# A minibinder against an Imperialibacter transcription elongation factor

The surface covered by this binder ran across a helical face of the target, studded with hydrophobic side chains and edged with charged ones, and continued onto a neighboring patch of strands and loops. The target was a transcription elongation factor from an unclassified Imperialibacter, possibly a single domain of it, and the binder had 69 residues in three helices. All structures and binding changes here were predicted by computation, and none was observed experimentally.

Target sequence: MEDAWFTAKYKKVRGMKKKELKSRMFEECINKHQAVVNDFSKRIWELGQDTADRGADQNSLSKTAFGEQVMSELNSINKQLQFANDEIDLLYKMQNQNGHLSEHEQAELGAAVATDRGTFFVSASIEQFSVNGQVFVGLSINSPLFQAMKGRKTGDEFVFNGTTYHIKDIF

Starting binder: DRFRRRVRRRAQFLDPEQAEAVERLVRLVEQAERLARRPGPSRGERRRYRRVALYLALIAYRIAGLRPP

Computed backbone of the complex, before any changes:
Amino acid sequence: MEDAWFTAKYKKVRGMKKKELKSRMFEECINKHQAVVNDFSKRIWELGQDTADRGADQNSLSKTAFGEQVMSELNSINKQLQFANDEIDLLYKMQNQNGHLSEHEQAELGAAVATDRGTFFVSASIEQFSVNGQVFVGLSINSPLFQAMKGRKTGDEFVFNGTTYHIKDIF
Amino acid sequence: DRFRRRVRRRAQFLDPEQAEAVERLVRLVEQAERLARRPGPSRGERRRYRRVALYLALIAYRIAGLRPP
Repeated sequence: MEDAWFTAKYKKVRGMKKKELKSRMFEECINKHQAVVNDFSKRIWELGQDTADRGADQNSLSKTAFGEQVMSELNSINKQLQFANDEIDLLYKMQNQNGHLSEHEQAELGAAVATDRGTFFVSASIEQFSVNGQVFVGLSINSPLFQAMKGRKTGDEFVFNGTTYHIKDIF
Repeated sequence: DRFRRRVRRRAQFLDPEQAEAVERLVRLVEQAERLARRPGPSRGERRRYRRVALYLALIAYRIAGLRPP
């Protein structure tokens, strides 16, 4: 379809739109996720400093039951940071391979799934982002919403939490 | 509370382990806020509880893939 629309200026812009859109989606997704990871690392460090204060400060949380809970949670938080770094590595891998530019026929990793209730980029869990005025929501492959759409194709429906979604396009 | 609503709304898009981590953090934020409001703590202790609540909330936003306010 898009190859059939080429004119001097119009074909050039339209023919590259989906290909460039997908490339820009990876860029934006990586940039936003990297910013999240960097801020995440900073916040973990700050939390650890405020919780593990061991000076003569009688306001120290390290000697309270609550402080122990927070310190115990730091290990889980660091695992979440590692998970986020793994997601960035996956995004880079997909970007560097032809996978981010390849057509998708079903809801799978690397696909953008356009529905009547939003367009989801199956990659990493990232707050909505915009590319060329089009809005996307990042979606983890392990998320409940993705599990409900997994393997479905353009024209299919799926139900999630009582809501019916109609798949309009997958690319 | 807006924080709880926003991060919980994200659960459908998250890996279940991420969603569980967010829930644990929400509970810690609530606990820090309760401790900051109780009679007894000094002004410095209240400030530290509030600061820890803030950091925990910011981390929860980031795990949920959100930009904090």

In the starting model, binder helices 2 and 3 lay along the helical face, while the end of helix 1 and the C-terminal loop met the strands and loops. Each candidate carried two swaps and was compared with the baseline, the best design up to that point. Target residues are labelled as such below; all others belong to the binder.

## Helix 2 and the helical face

With E17S/A21R applied, binding to the target was predicted to be reduced. S17 gave up a marginal contact with target Q80. R21 left that same residue to form a salt bridge with target E73, hydrogen bond to target S76 and rest against target I77. Meanwhile Q12 and F13 lost their backbone hydrogen bonds to target L145 and S140, which may have outweighed the arginine's gains. The starting design remained the baseline.

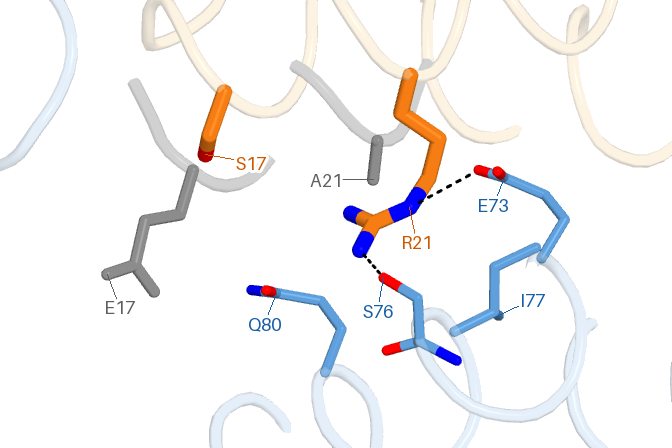
A21R and E17S with target E73, S76, I77 and Q80; in the close-ups, old side chains are gray, new ones orange and target residues blue. Only one of the repeated predictions is pictured each time, with dashes for its possible hydrogen bonds; the text counts only contacts that most of the models share.

The computed effect of P16I/L28Y on binding was strongly unfavorable. Y28 kept the leucine's contacts with target F66 and E73 and added target Q69 and V70, but I16 only grazed target N142, where the proline had rested. F13 again lost its backbone bond. Proline may have helped set the turn into helix 2, though the tyrosine's bulk could also have shifted the fit. Neither swap was kept.

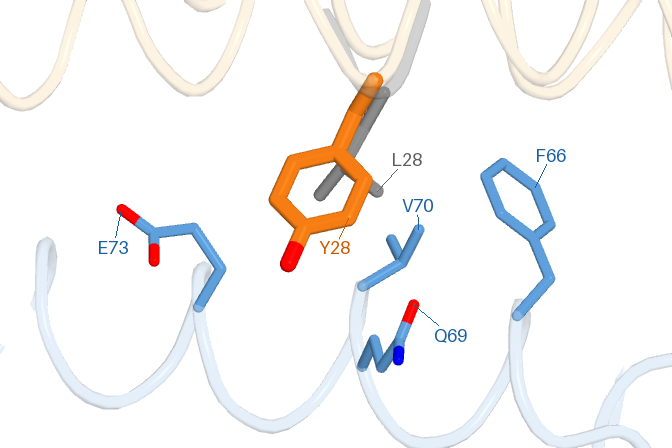
L28Y with target F66, Q69, V70 and E73.

## Beside the target's E127 loop

In the R10L/G44Y variant, the modelled interaction with the target was weakened. R10 had brushed target S125 through E127 and the nearby strand, whereas L10 held no lasting contact. Y44 merely exchanged the glycine's slight contact with target N59 for one with target D57. Losing a positive charge near a glutamate may have mattered, and F13's backbone bond also disappeared. The baseline stood.

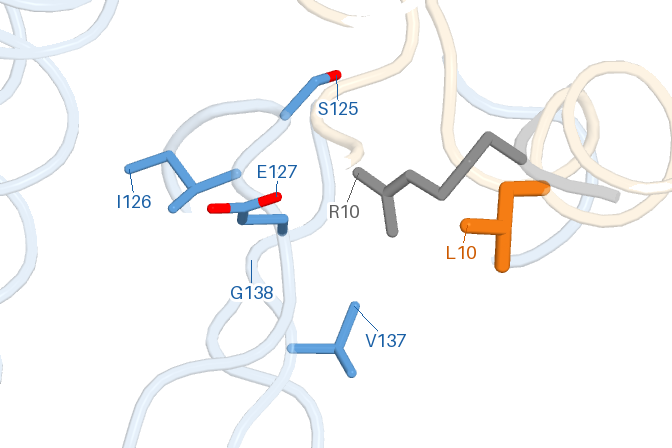
R10L with target S125, I126, E127, V137 and G138.

With R10Y/G65T applied, binding was again expected to drop. Tyrosine, like leucine, found no stable partner at position 10. G65 had formed a backbone hydrogen bond with target E127, and T65 only leaned against that residue. Glycine allows backbone angles that threonine resists, a possible reason for the missing bond. Q12 also let go of target L145 and F160, and the candidate was set aside.

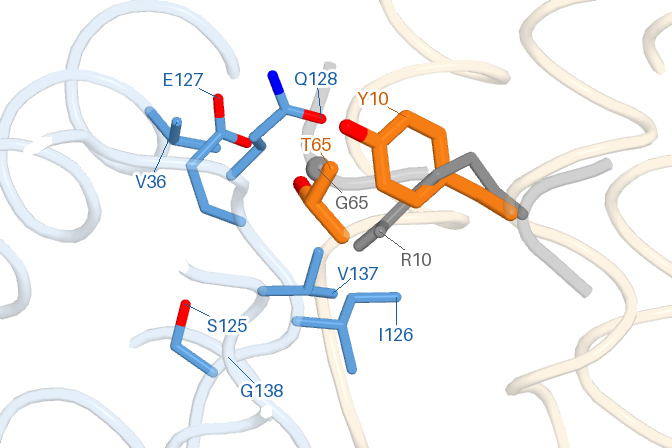
G65T and R10Y with target V36, S125 through Q128, V137 and G138.

## The hydrophobic patches and their rims

The predicted effect of L35F/I63K on binding was severely unfavorable. The complex could not be modelled with confidence, so only the old contacts offered clues. L35 had rested on target F66, and I63 on target F40 and Q80. A charged lysine beside that F40 ring would plausibly be costly, although the larger F35 may also have fitted poorly. Both swaps were dropped.

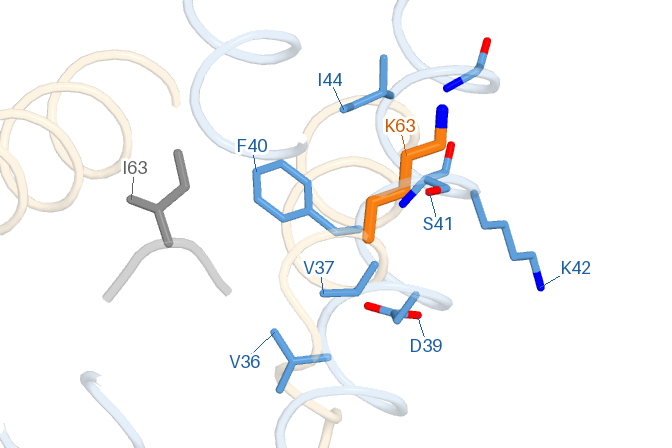
I63K, laid onto the earlier design's pose, with target V36, V37, D39 through K42, I44 and W45.

In the Q12K/F13Q variant, the predicted interaction was greatly weakened. Again no reliable binding arrangement emerged. F13 had sat among target F120, V137, L139 and L145, with Q12 against target F160. Putting a polar amide into that hydrophobic pocket seemed the likelier cause, but the lysine was not tested alone. The baseline was unchanged.

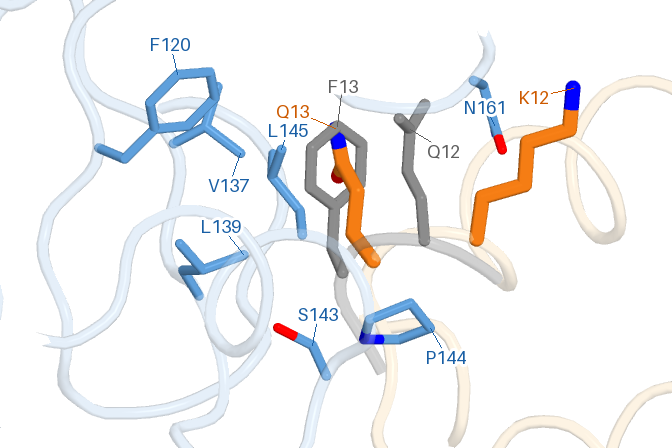
F13Q and Q12K, laid onto the earlier design's pose, with target F120, V137, L139, S143, P144, L145 and N161.

With L25H/R62K applied, computed binding was reduced. H25 kept the leucine's contact with target I77 and added a hydrogen bond to target E73. K62 retained the salt bridge to target D39 and the contact with target F40, but no longer reached target V36. I59 also slipped off target F40. Poorer hydrophobic coverage may have cost more than the new bond returned, and the pair was discarded.

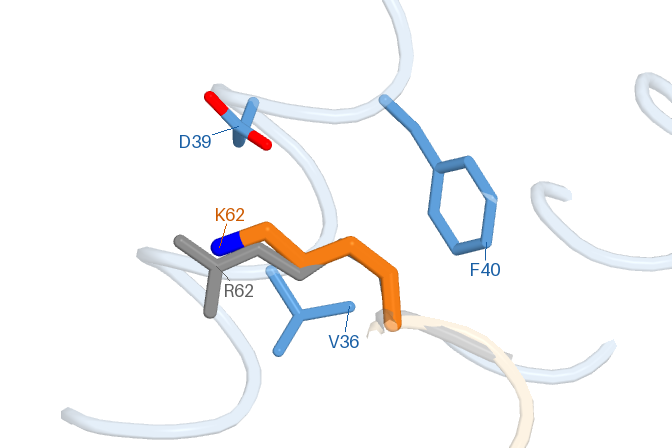
R62K with target V36, D39 and F40.

The modelled effect of L25A/I59E on binding was highly unfavorable. The prediction gave no trustworthy placement of the binder. I59 had occupied the middle of the helical face, touching target F40, R43, I44, L47 and I77, and L25 had also covered that I77. Glutamate would bring a charge into a largely nonpolar site while alanine withdrew cover beside it, so either could have contributed. Neither was carried forward.

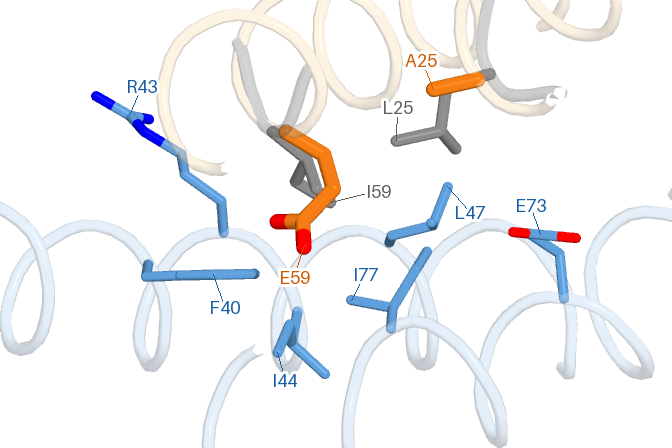
I59E and L25A, laid onto the earlier design's pose, with target F40, R43, I44, L47, E73 and I77.

In the E45D/L56I variant, the interaction was predicted to weaken. The shorter D45 fell out of contact with target N59, and I56, branched closer to the backbone, met target V70 instead of L47. Hydrogen bonds from Q31, R48 and R67 also vanished, suggesting that these conservative swaps had nudged the whole binder. The baseline stayed in place.

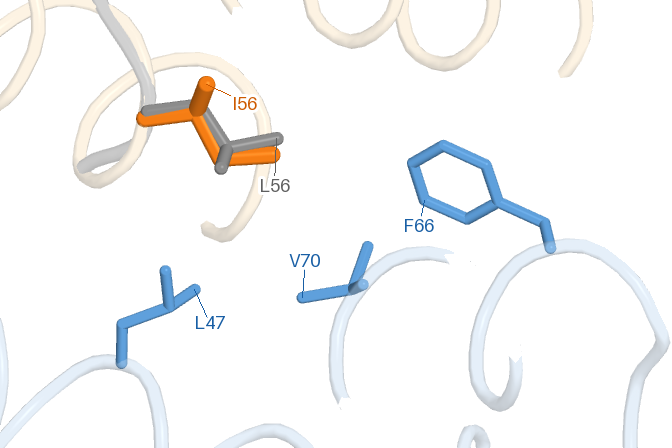
L56I with target L47, F66 and V70.

With Q12A/V52I applied, predicted binding was essentially maintained. A12 preserved both the backbone bond to target L145 and the contact with target F160, so the glutamine side chain appeared dispensable. I52 added target L47 to the valine's partners, target L61 and F66. Without a clear advantage, the candidate was not adopted.

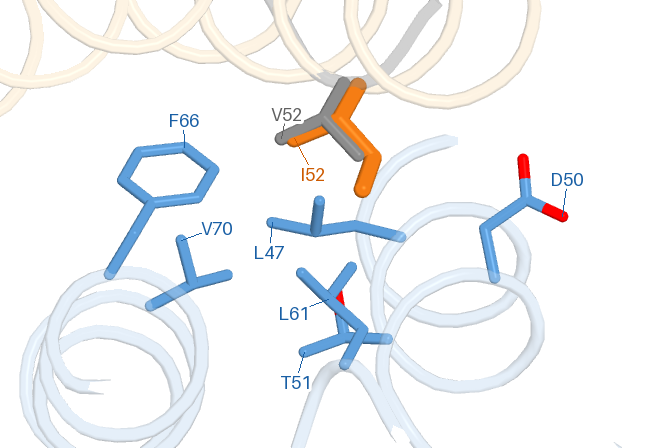
V52I with target L47, D50, T51, L61, F66 and V70.

## The binder's loops and helix ends

The computed effect of R10E/L66H on binding was markedly unfavorable. Both old residues had lightly touched target E127, and neither replacement held a consistent contact. E10 reversed the charge near that glutamate and may have been repelled, while H66 made the loop more polar. F13 and D15 lost their hydrogen bonds to target S140 and N142. The swaps were discarded.

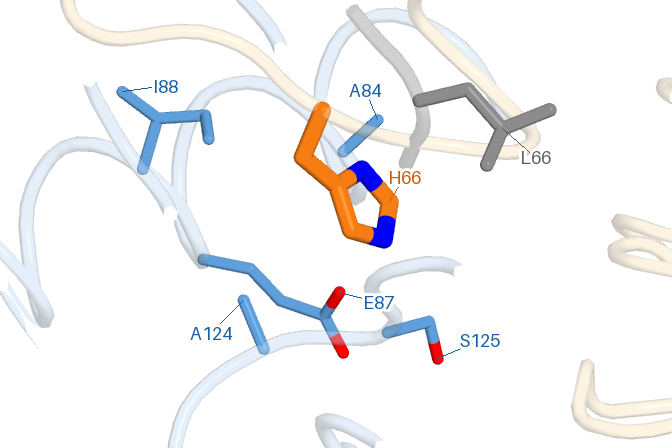
L66H, with the old binder laid onto the new pose, and target A84, E87, I88, A124 and S125.

In the P16N/L66P variant, the modelled interaction was much weaker. N16 lost the proline's contact with target N142, and P66 settled against target Q128 rather than E127. F13 lost both its backbone bond and its contact with target V137. Removing one proline and adding another may have reshaped the backbone on both sides of this patch. The baseline held.

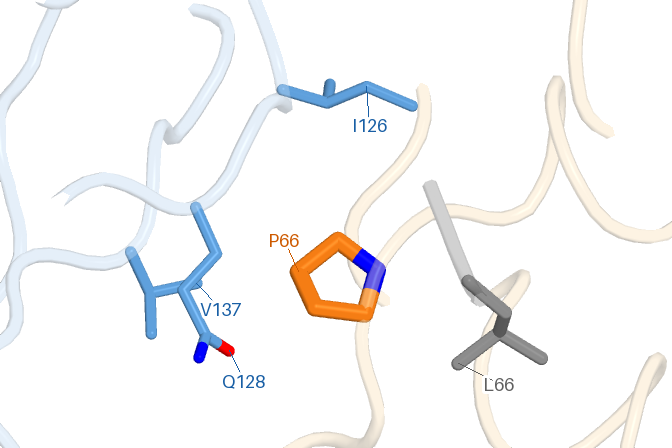
L66P, with the old binder laid onto the new pose, and target I126, Q128 and V137.

With A11V/A64V applied, binding was expected to be reduced. V11 lost the alanine's faint contact with target P144, and V64 gained only a faint one with target I126. L14 also reached that isoleucine, but Q12 and D15 lost their hydrogen bonds. Valine is bulkier than alanine and less suited to helices, which may have disturbed these helix ends. Both alanines were retained.

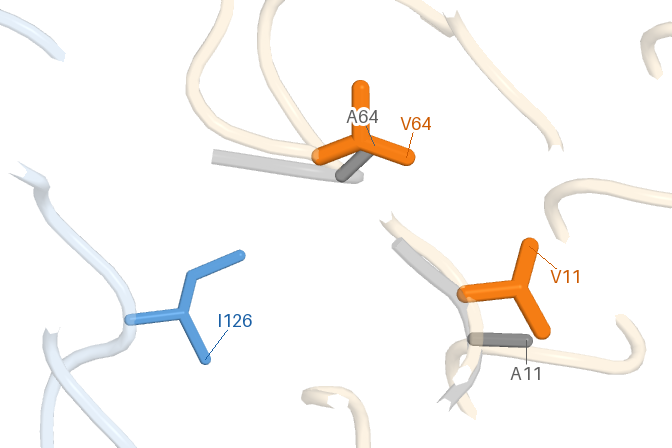
A64V and A11V with target I126.

## The edges near target R43, E127 and N142

The predicted effect of S42T/L58W on binding was roughly neutral. T42 lost the serine's hydrogen bond to target N59, while W58 lay against target R43 just as leucine had. Position 58 seemed to have room for a large ring but no new partner for it. The starting design was still the baseline.

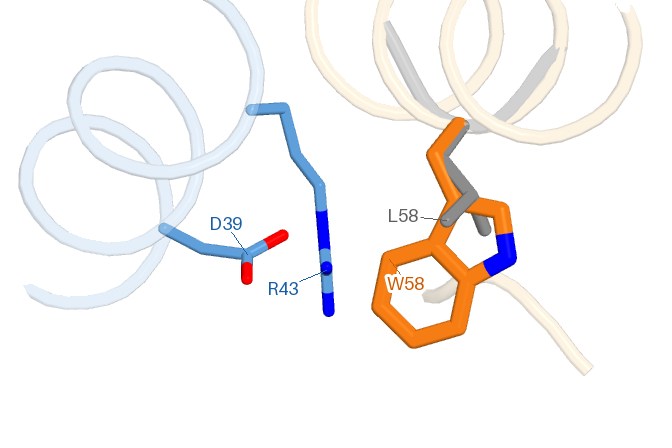
L58W with target D39 and R43.

In the Q12P/L58D variant, the computed interaction with the target was strengthened. P12 kept the bond to target L145 and the contact with target F160; proline lacks an amide hydrogen but can still accept a bond through its carbonyl. D58 stayed against target R43 and added a salt bridge. R10 engaged target S125 and E127, while R62 traded its salt bridge with target D39 for a backbone contact, a hydrogen bond to target V36. The new charge pair and a stiffer end to helix 1 were both plausible contributors. This candidate became the baseline.

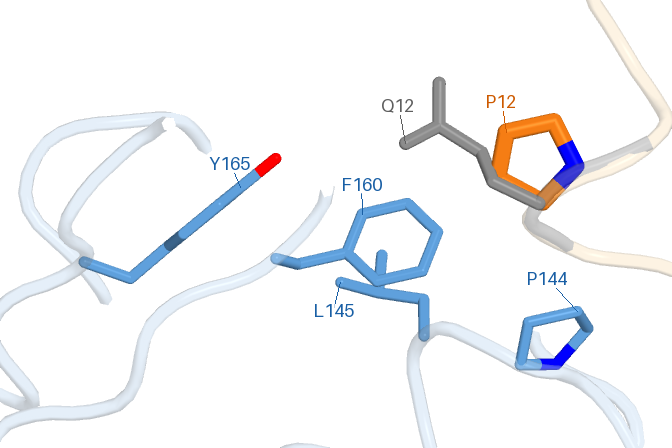
Q12P with target P144, L145, F160 and Y165.

With Y49F/G65M applied to that baseline, predicted binding fell sharply. F49 kept the tyrosine's contacts with target L61 and F66. M65 lost the backbone bond to target E127, as threonine had, and found no replacement. R10 came away from the target and P12 lost its backbone bond. The pattern pointed toward the missing glycine, without clearing Y49F, and neither swap was kept.

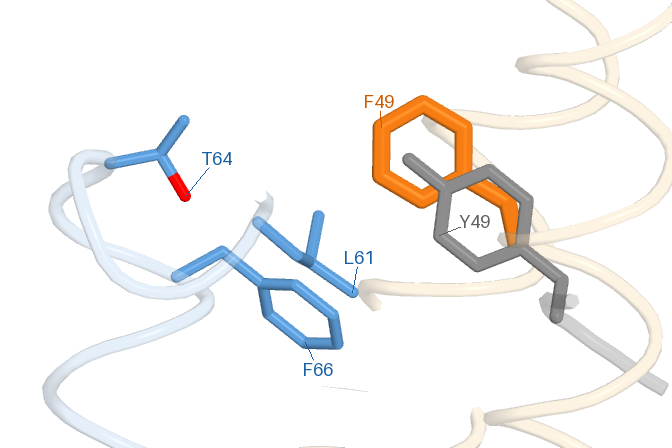
Y49F with target L61, T64 and F66.

The modelled effect of D15A/L66M on binding was favorable. A15 gave up the aspartate's hydrogen bond to target N142 and only skimmed target F83, S140, N142 and S143. M66 lay against target E127, as L66 did in this baseline. R67 gained a backbone bond to that glutamate, while R10 lost its bond to target S125 and R48 its salt bridge with target D53. These contacts did not clearly explain the gain, though removing a partly covered charge may have helped. The candidate became the new baseline.

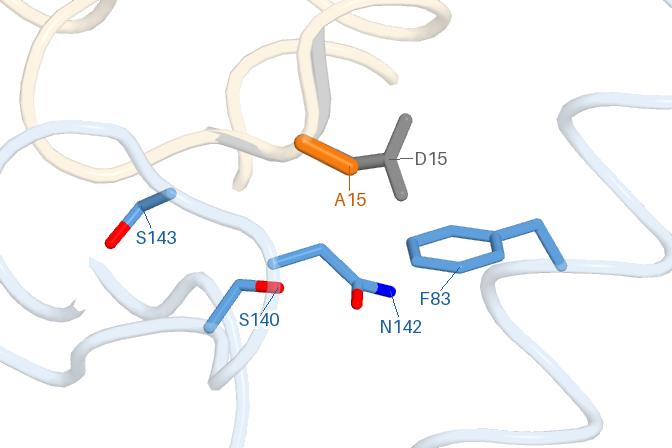
D15A with target F83, S140, N142 and S143.

## What the target wants from a binder

The best design overall carried Q12P/D15A/L58D/L66M. It had a confidently modelled interface and was predicted to bind far better than the start.

Final binder: DRFRRRVRRRAPFLAPEQAEAVERLVRLVEQAERLARRPGPSRGERRRYRRVALYLADIAYRIAGMRPP

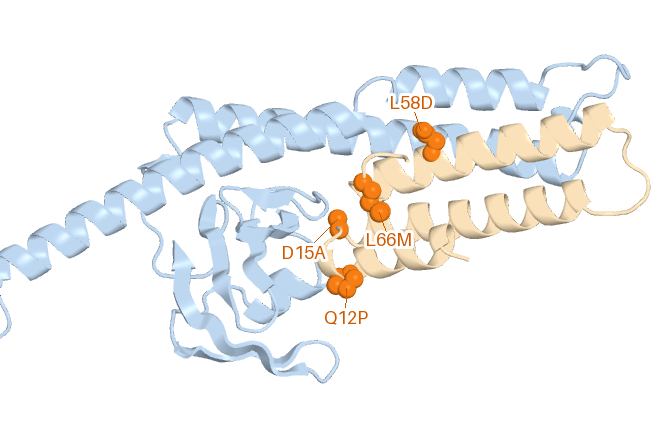
The whole final complex, with the target in pale blue, the binder in pale orange and side chains that differ from the start as orange spheres.

Because swaps came in pairs, the preferences at individual positions remain inferences. The predictions favored hydrophobic side chains on two patches. F13 filled the pocket of target F120, V137, L139 and L145, while L25, L56, I59 and I63 covered target F40, I44, L47 and I77. Alongside them, L28, L35, Y49 and V52 surrounded target F66. Every candidate with a polar or charged residue at 13, 25, 59 or 63 was predicted to bind less well.

At the edges, the models favored keeping backbone hydrogen bonds from positions 12, 13 and 65 to target L145, S140 and E127. The preferred designs had proline at 12 and 16, glycine at 65, arginine at 10, an acid at 58 facing target R43, alanine at 15 and methionine at 66. The predictions argued against replacing R10, P16 or G65, against histidine or proline at 66, and against extra side-chain contacts that came at the expense of those backbone bonds.